# Changing a minibinder for a Pseudomonadota DNA-binding protein

How can a small helical protein cover a surface that mixes hydrophobic side chains, charges and exposed backbone? Burying nonpolar groups is favorable if the shapes fit, but polar groups stripped of water need new partners. That is the problem posed by this target, a DNA-binding protein from Pseudomonadota, or possibly one domain of it.

Target sequence: MDIPTYITLSEARNELSSIGVVLSDRQIKRAADKDAQGKRKLPFFVDPLTGTLKIEKGALVAAYRKLQVEAENNLQE

Starting minibinder, 74 residues: SSRRAQIRVLAFFQLLADIGEPPDEEQFRFLSRRYGEENVKRAYRRFRKVQGWFVKDEEDADGFERSARRVLGQ

Backbone model:
């Protein structure tokens, strides 16, 4: 299957659940929201064609792997 | 392995701290079933040791502590 690379908020929650990261609806929404500095914790963006939040599937996985690397470094301290 | 489990639990805790939402009791129980209670306890203790951001947000430190006490007996 070639590149259906962009997924919705609901699909992203399902992707995370499939790898054991079970978030509530509120938690995934907060991860996609901008913080006070305008940054999103997961790299969602507003799709200009639909006006809805999307994330590239590879970017979602990469963001979580980065957290795992950070966690590994913290365990070593 | 035990180390990989602790990394995954700690990464989960760090994600929730980043978004400002403490884990609820069901999430602690899920982690314990999936990764083992001892691994979750070790990851929780490490998270407490290095977590400064979570303490700064409103009541989240208290909520996190209450959930951990209910599930982990701490």
């Amino acid at each position: 299957m070639d590149i259906p690379t962009y997924i919705t908020l609901s699909e992203a929650r399902n992707e995370l659940s499939s790898i054991g990261v079970v978030l509530s609806d509120r938690q995934i929404k907060r991860a996609a929201d901008k913080d006070a500095q305008g940054k999103r914790k997961l790299p969602f963006f507003v799709d200009p064609l639909t006006g809805t939040l999307k994330i590239e599937k590879g970017a979602l996985v990469a963001a979580y792997r980065k957290l795992q690397v950070e966690a590994e470094n913290n365990l070593q301290e | 392995s035990s180390r990989r489990a602790q990394i995954r639990v700690l990464a989960f805790f760090q994600l929730l701290a980043d978004i400002g939402e403490p884990p609820d009791e069901e999430q602690f129980r899920f982690l314990s079933r999936r990764y083992g209670e001892e691994n979750v306890k070790r990851a929780y203790r490490r998270f407490r040791k290095v977590q400064g951001w979570f303490v700064k947000d409103e009541e989240d430190a208290d909520g996190f502590e209450r959930s951990a006490r209910r599930v982990l007996g701490q």

All structures and outcomes here are computed by a prediction model rather than measured, and real binding may differ. Each round alters the working design, the best so far, and is compared with it. Residues belong to the binder unless assigned to the target.

## Round 1: E21K

E21K has a negative predicted effect. E21, in the loop after helix 1, forms salt bridges with the target's R26 and R30. The variant cannot be placed reliably on the target, but putting a lysine beside these arginines probably turns attraction into repulsion. E21 stays.

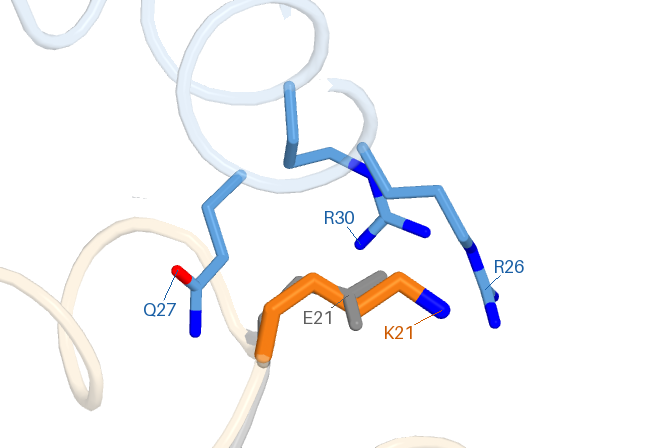
E21K is shown with the old side chain gray, the new one orange and target residues R26, Q27 and R30 blue. These views use one predicted model apiece and draw its polar contacts as dashes; the text goes by what most predictions agree on, which may be fewer bonds.

## Round 2: Q27E and R42E

Together, Q27E and R42E are predicted to be severely damaging, and both are dropped. The binder's Q27, on helix 2, hydrogen-bonds to the target's Q27 and V22 backbone, while R42 on helix 3 has no consistent target partner. No dependable structure emerges. Glutamate's side chain cannot donate a hydrogen bond, which makes Q27E the likelier cause, though neither change is tested alone.

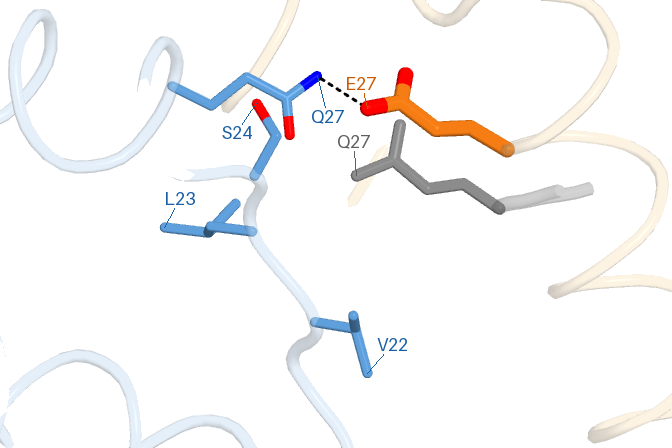
Binder change Q27E appears with target residues V22, L23, S24 and Q27.

## Round 3: L10V and I19F

With L10V and I19F, predicted binding is much weaker, so neither is kept. On helix 1, L10 rests against the target's A71, and I19 nestles among the target's Q27, R30, A31 and K41. The variant's placement is uncertain. Valine may fall short, the phenyl ring may crowd its neighbors, or both.

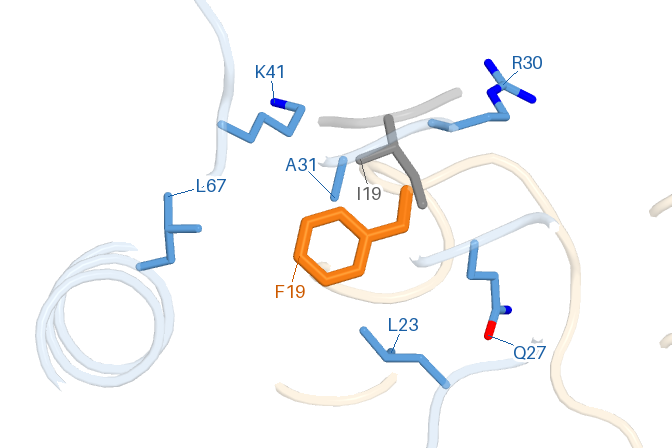
I19F is drawn with target residues L23, Q27, R30, A31, K41 and L67.

## Round 4: A11F

A11F is expected to hurt badly. This helix 1 alanine tucks against the target's Y64, L67 and Q68. With phenylalanine, the model finds no convincing arrangement, suggesting that the helices approach too closely to admit a ring. Alanine remains.

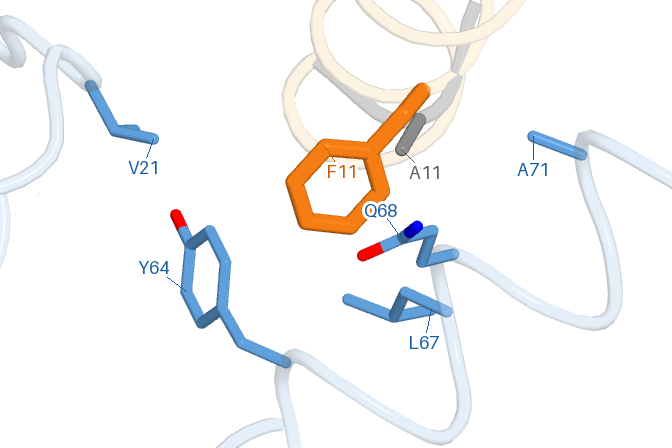
A11F is shown among target residues V21, Y64, L67, Q68 and A71.

## Round 5: D18V and R46K

D18V with R46K has a large positive predicted effect, and both enter the working design. Position 18 on helix 1 only grazes the target's K41 and L67, before and after. On helix 3, K46 preserves arginine's hydrogen bond to the target's N74 backbone but loses the salt bridge to target E77.

Elsewhere, Q14 gains a hydrogen bond to the target's L67 backbone, while I19 reaches target L23 and switches its backbone hydrogen bond from target R30 to K41. Helix 1 may be better seated, but neither change can be credited separately.

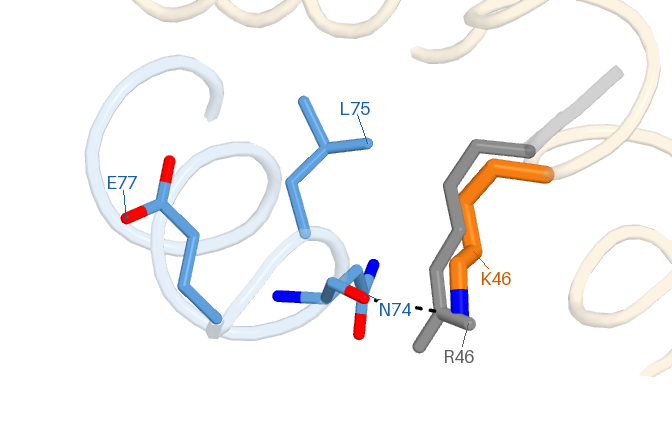
R46K appears beside target residues N74, L75 and E77.

## Round 6: R8A

R8A is predicted to be tolerated, making little difference. In the working design, R8 on helix 1 merely brushes the target's Y64 and Q68, and alanine still skims that tyrosine. The long side chain seems dispensable, but without a gain R8 stays.

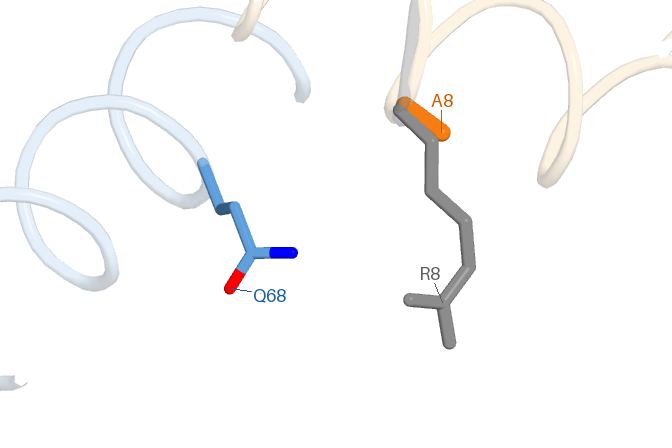
R8A is shown near target residue Q68.

## Round 7: R3K and F12Y

R3K and F12Y, both on helix 1, leave predicted binding about the same and are not adopted. R3 hydrogen-bonds to the target's L75 backbone, whereas K3 leans against that residue. Y12 keeps phenylalanine's contact with target V21, gives up target L23 and hydrogen-bonds to the target's V22 backbone. These exchanges may cancel out.

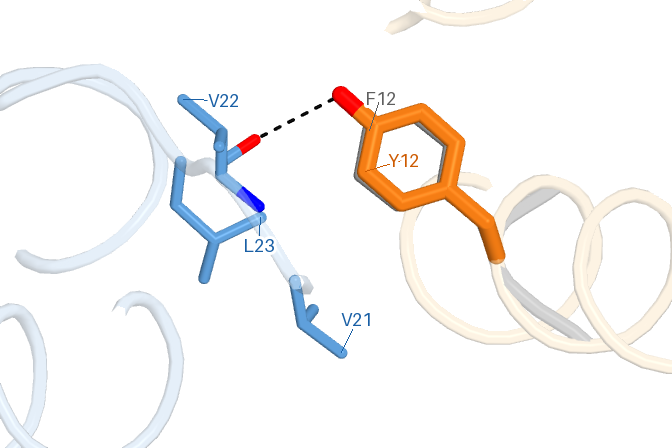
F12Y is drawn with target residues V21, V22 and L23.

## Round 8: L15V

For L15V, the predicted effect is strongly negative. L15 on helix 1 lies against the target's L23, Y64 and L67. Valine keeps the last two but touches target V21 in place of L23, which the binder's F12 also loses. Shorter and less suited to helices, valine probably fills this hydrophobic patch poorly. Leucine is retained.

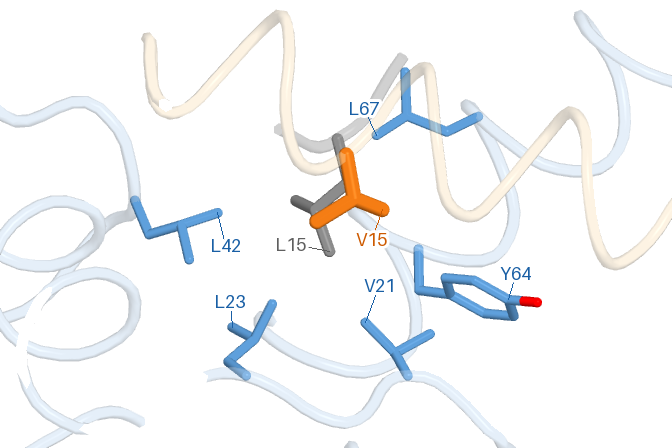
L15V appears among target residues V21, L23, L42, Y64 and L67.

## Round 9: W53K and F54Y

W53K and F54Y are expected to help, and both are carried forward. On helix 3, W53 hardly meets the target's N74, whereas K53 hydrogen-bonds to it. F54 rests on target E70, while Y54 contacts target L67 and hydrogen-bonds to the target's E70 and N74. The pair seems to suit this polar stretch well enough to offset F12, L15 and I19 losing contact with target L23.

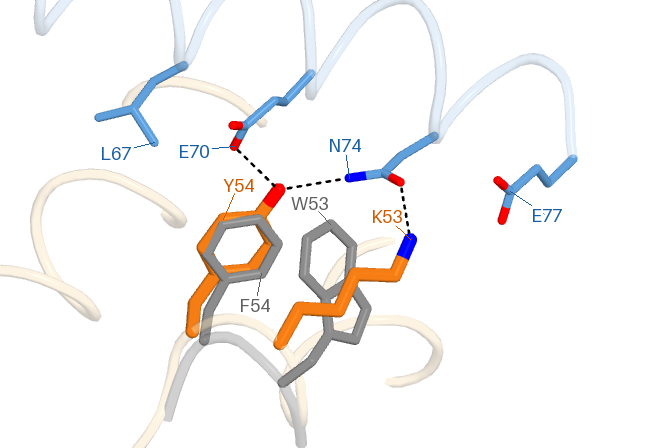
F54Y and W53K are shown with target residues L67, E70, N74 and E77.

## Round 10: D60I

D60I is predicted to be advantageous and joins the working design. Neither side chain at this helix 4 position makes a lasting target contact. K53 gains a salt bridge to target E77, and the binder's G20 backbone loses a hydrogen bond to target R30. The effect is presumably indirect, and the contacts do not settle its cause.

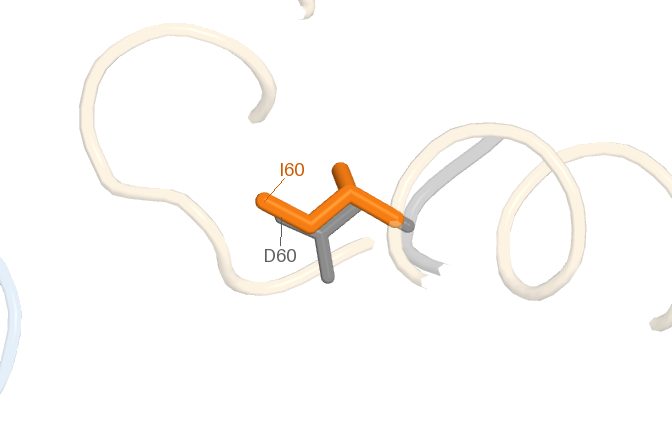
D60I is shown with no target residue close enough to draw.

## Round 11: Q27K and Y35Q

After Q27K and Y35Q, both on helix 2, predicted binding is weaker. K27 still hydrogen-bonds to the target's V22 backbone but no longer to the target's Q27, and Q35 loses tyrosine's faint touch on target G20. The K53 salt bridge also disappears. Lysine may replace only part of what glutamine's amide does, although Y35Q could contribute. Neither is kept.

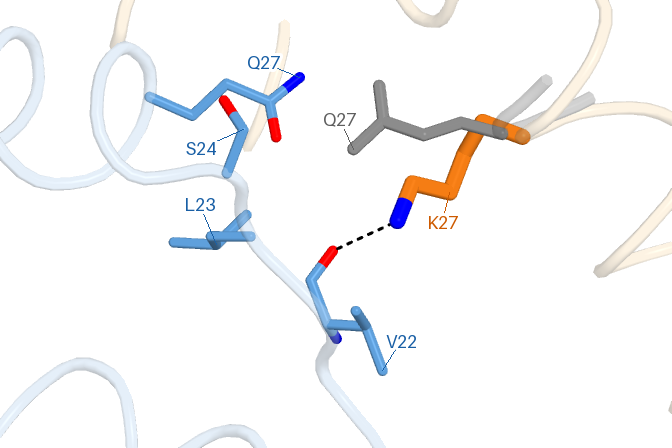
Binder change Q27K is drawn beside target residues V22, L23, S24 and Q27.

## Round 12: Q6M and I19L

Q6M and I19L are expected to hurt, and both are set aside. On helix 1, M6 rests on target L75 as glutamine does. L19 keeps the target's Q27 and A31 but loses isoleucine's contact with target R30 and its backbone hydrogen bond to target K41. This hints that branching matters at position 19, without clearing Q6M.

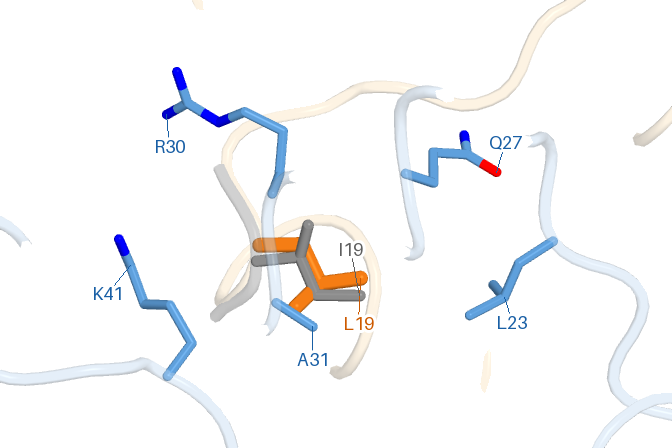
I19L appears with target residues L23, Q27, R30, A31 and K41.

## Round 13: E21L and Y54K

Combining E21L with Y54K is predicted to be highly damaging. L21 lies against the target's R26, Q27 and R30 but cannot form glutamate's salt bridges. K54 holds none of tyrosine's contacts, and neighboring K53 lets go of the target's N74 and E77. Polar losses in either region could explain the result. The working design stands.

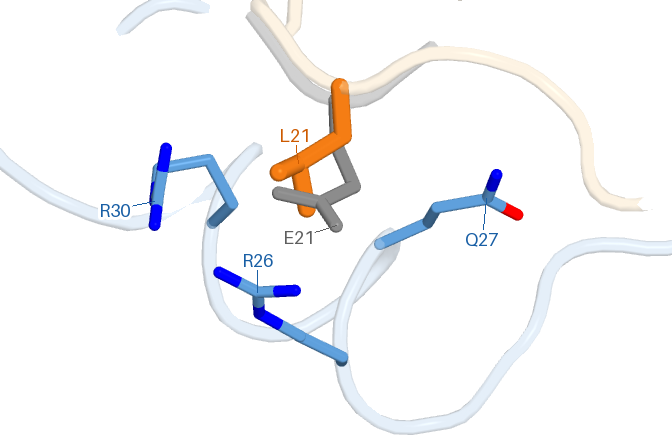
E21L is shown beside target residues R26, Q27 and R30.

## Round 14: L15R and Y54R

L15R and Y54R make predicted binding far weaker and are discarded. Both original residues touch the target's L67, and Y54 adds its hydrogen bonds. The new complex is too uncertain to interpret, but burying charge against a leucine is plausibly costly.

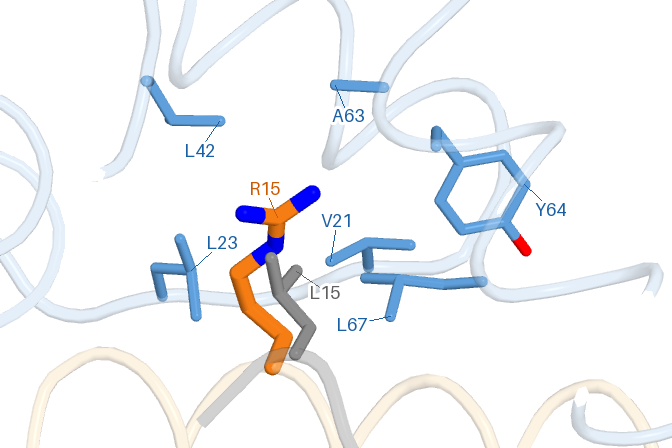
L15R is drawn among target residues V21, L23, L42, A63, Y64 and L67.

## Round 15: L16F and Q27R

L16F plus Q27R has a large negative predicted effect, so neither is retained. On helix 1, position 16 shifts from target Q27 to target L23. R27 keeps the hydrogen bond to the target's V22 backbone but loses the one to target Q27, while I19 parts from the target's Q27 and R30. The bulkier pair may disturb the fit around that target glutamine.

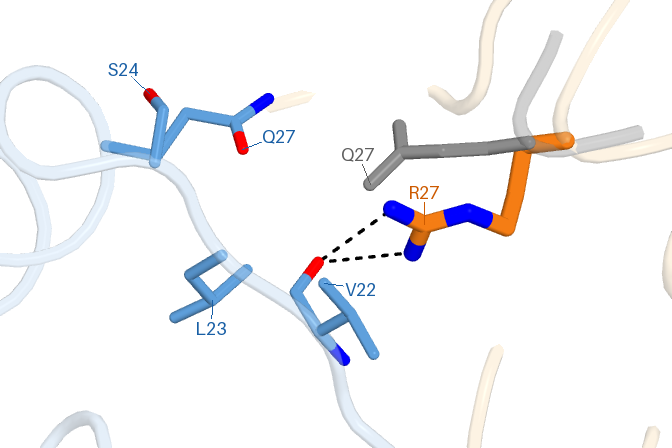
Binder change Q27R appears with target residues V22, L23, S24 and Q27.

## Round 16: L10Y

L10Y is expected to hurt greatly. Tyrosine keeps leucine's contacts with the target's A71 and L75 and adds a hydrogen bond to target N74. However, Q14 and K46 lose theirs to that asparagine, and Q14 also leaves the target's L67 backbone, bonding instead to target E70 and A71. The added bond apparently disrupts a better network, so L10 stays.

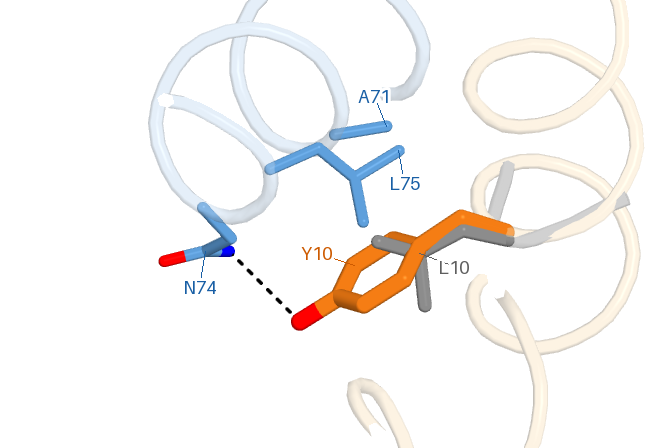
L10Y is shown with target residues A71, N74 and L75.

## The resulting design

The best design overall carries D18V, R46K, W53K, F54Y and D60I. Its predicted binding is much stronger than the starting design's, and its interface is modelled with confidence.

Final sequence: SSRRAQIRVLAFFQLLAVIGEPPDEEQFRFLSRRYGEENVKRAYRKFRKVQGKYVKDEEIADGFERSARRVLGQ

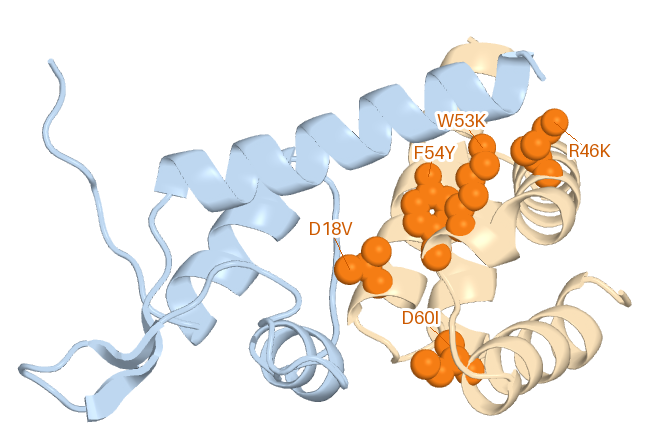
The final complex shows the target in pale blue, the binder in pale orange and the changed side chains as orange spheres.

## What this target wants from a binder

The predictions favor a closely fitted hydrophobic face on helix 1: small A11, leucines at 10, 15 and 16, and isoleucine at 19. Around it, they favor acidic E21 facing the target's R26 and R30, and glutamine at 27 linking the target's Q27 and V22 backbone. Q14, K46, K53 and Y54 supply hydrogen bonds around the target's N74.

Single changes argue against large rings at 10 or 11, valine at 15 and positive charge at 21. Paired changes suggest, less directly, avoiding charge at 15, 27 or 54 and reshaped side chains at 16 or 19. An extra hydrogen bond is expected to be a poor bargain if it displaces the network already in place.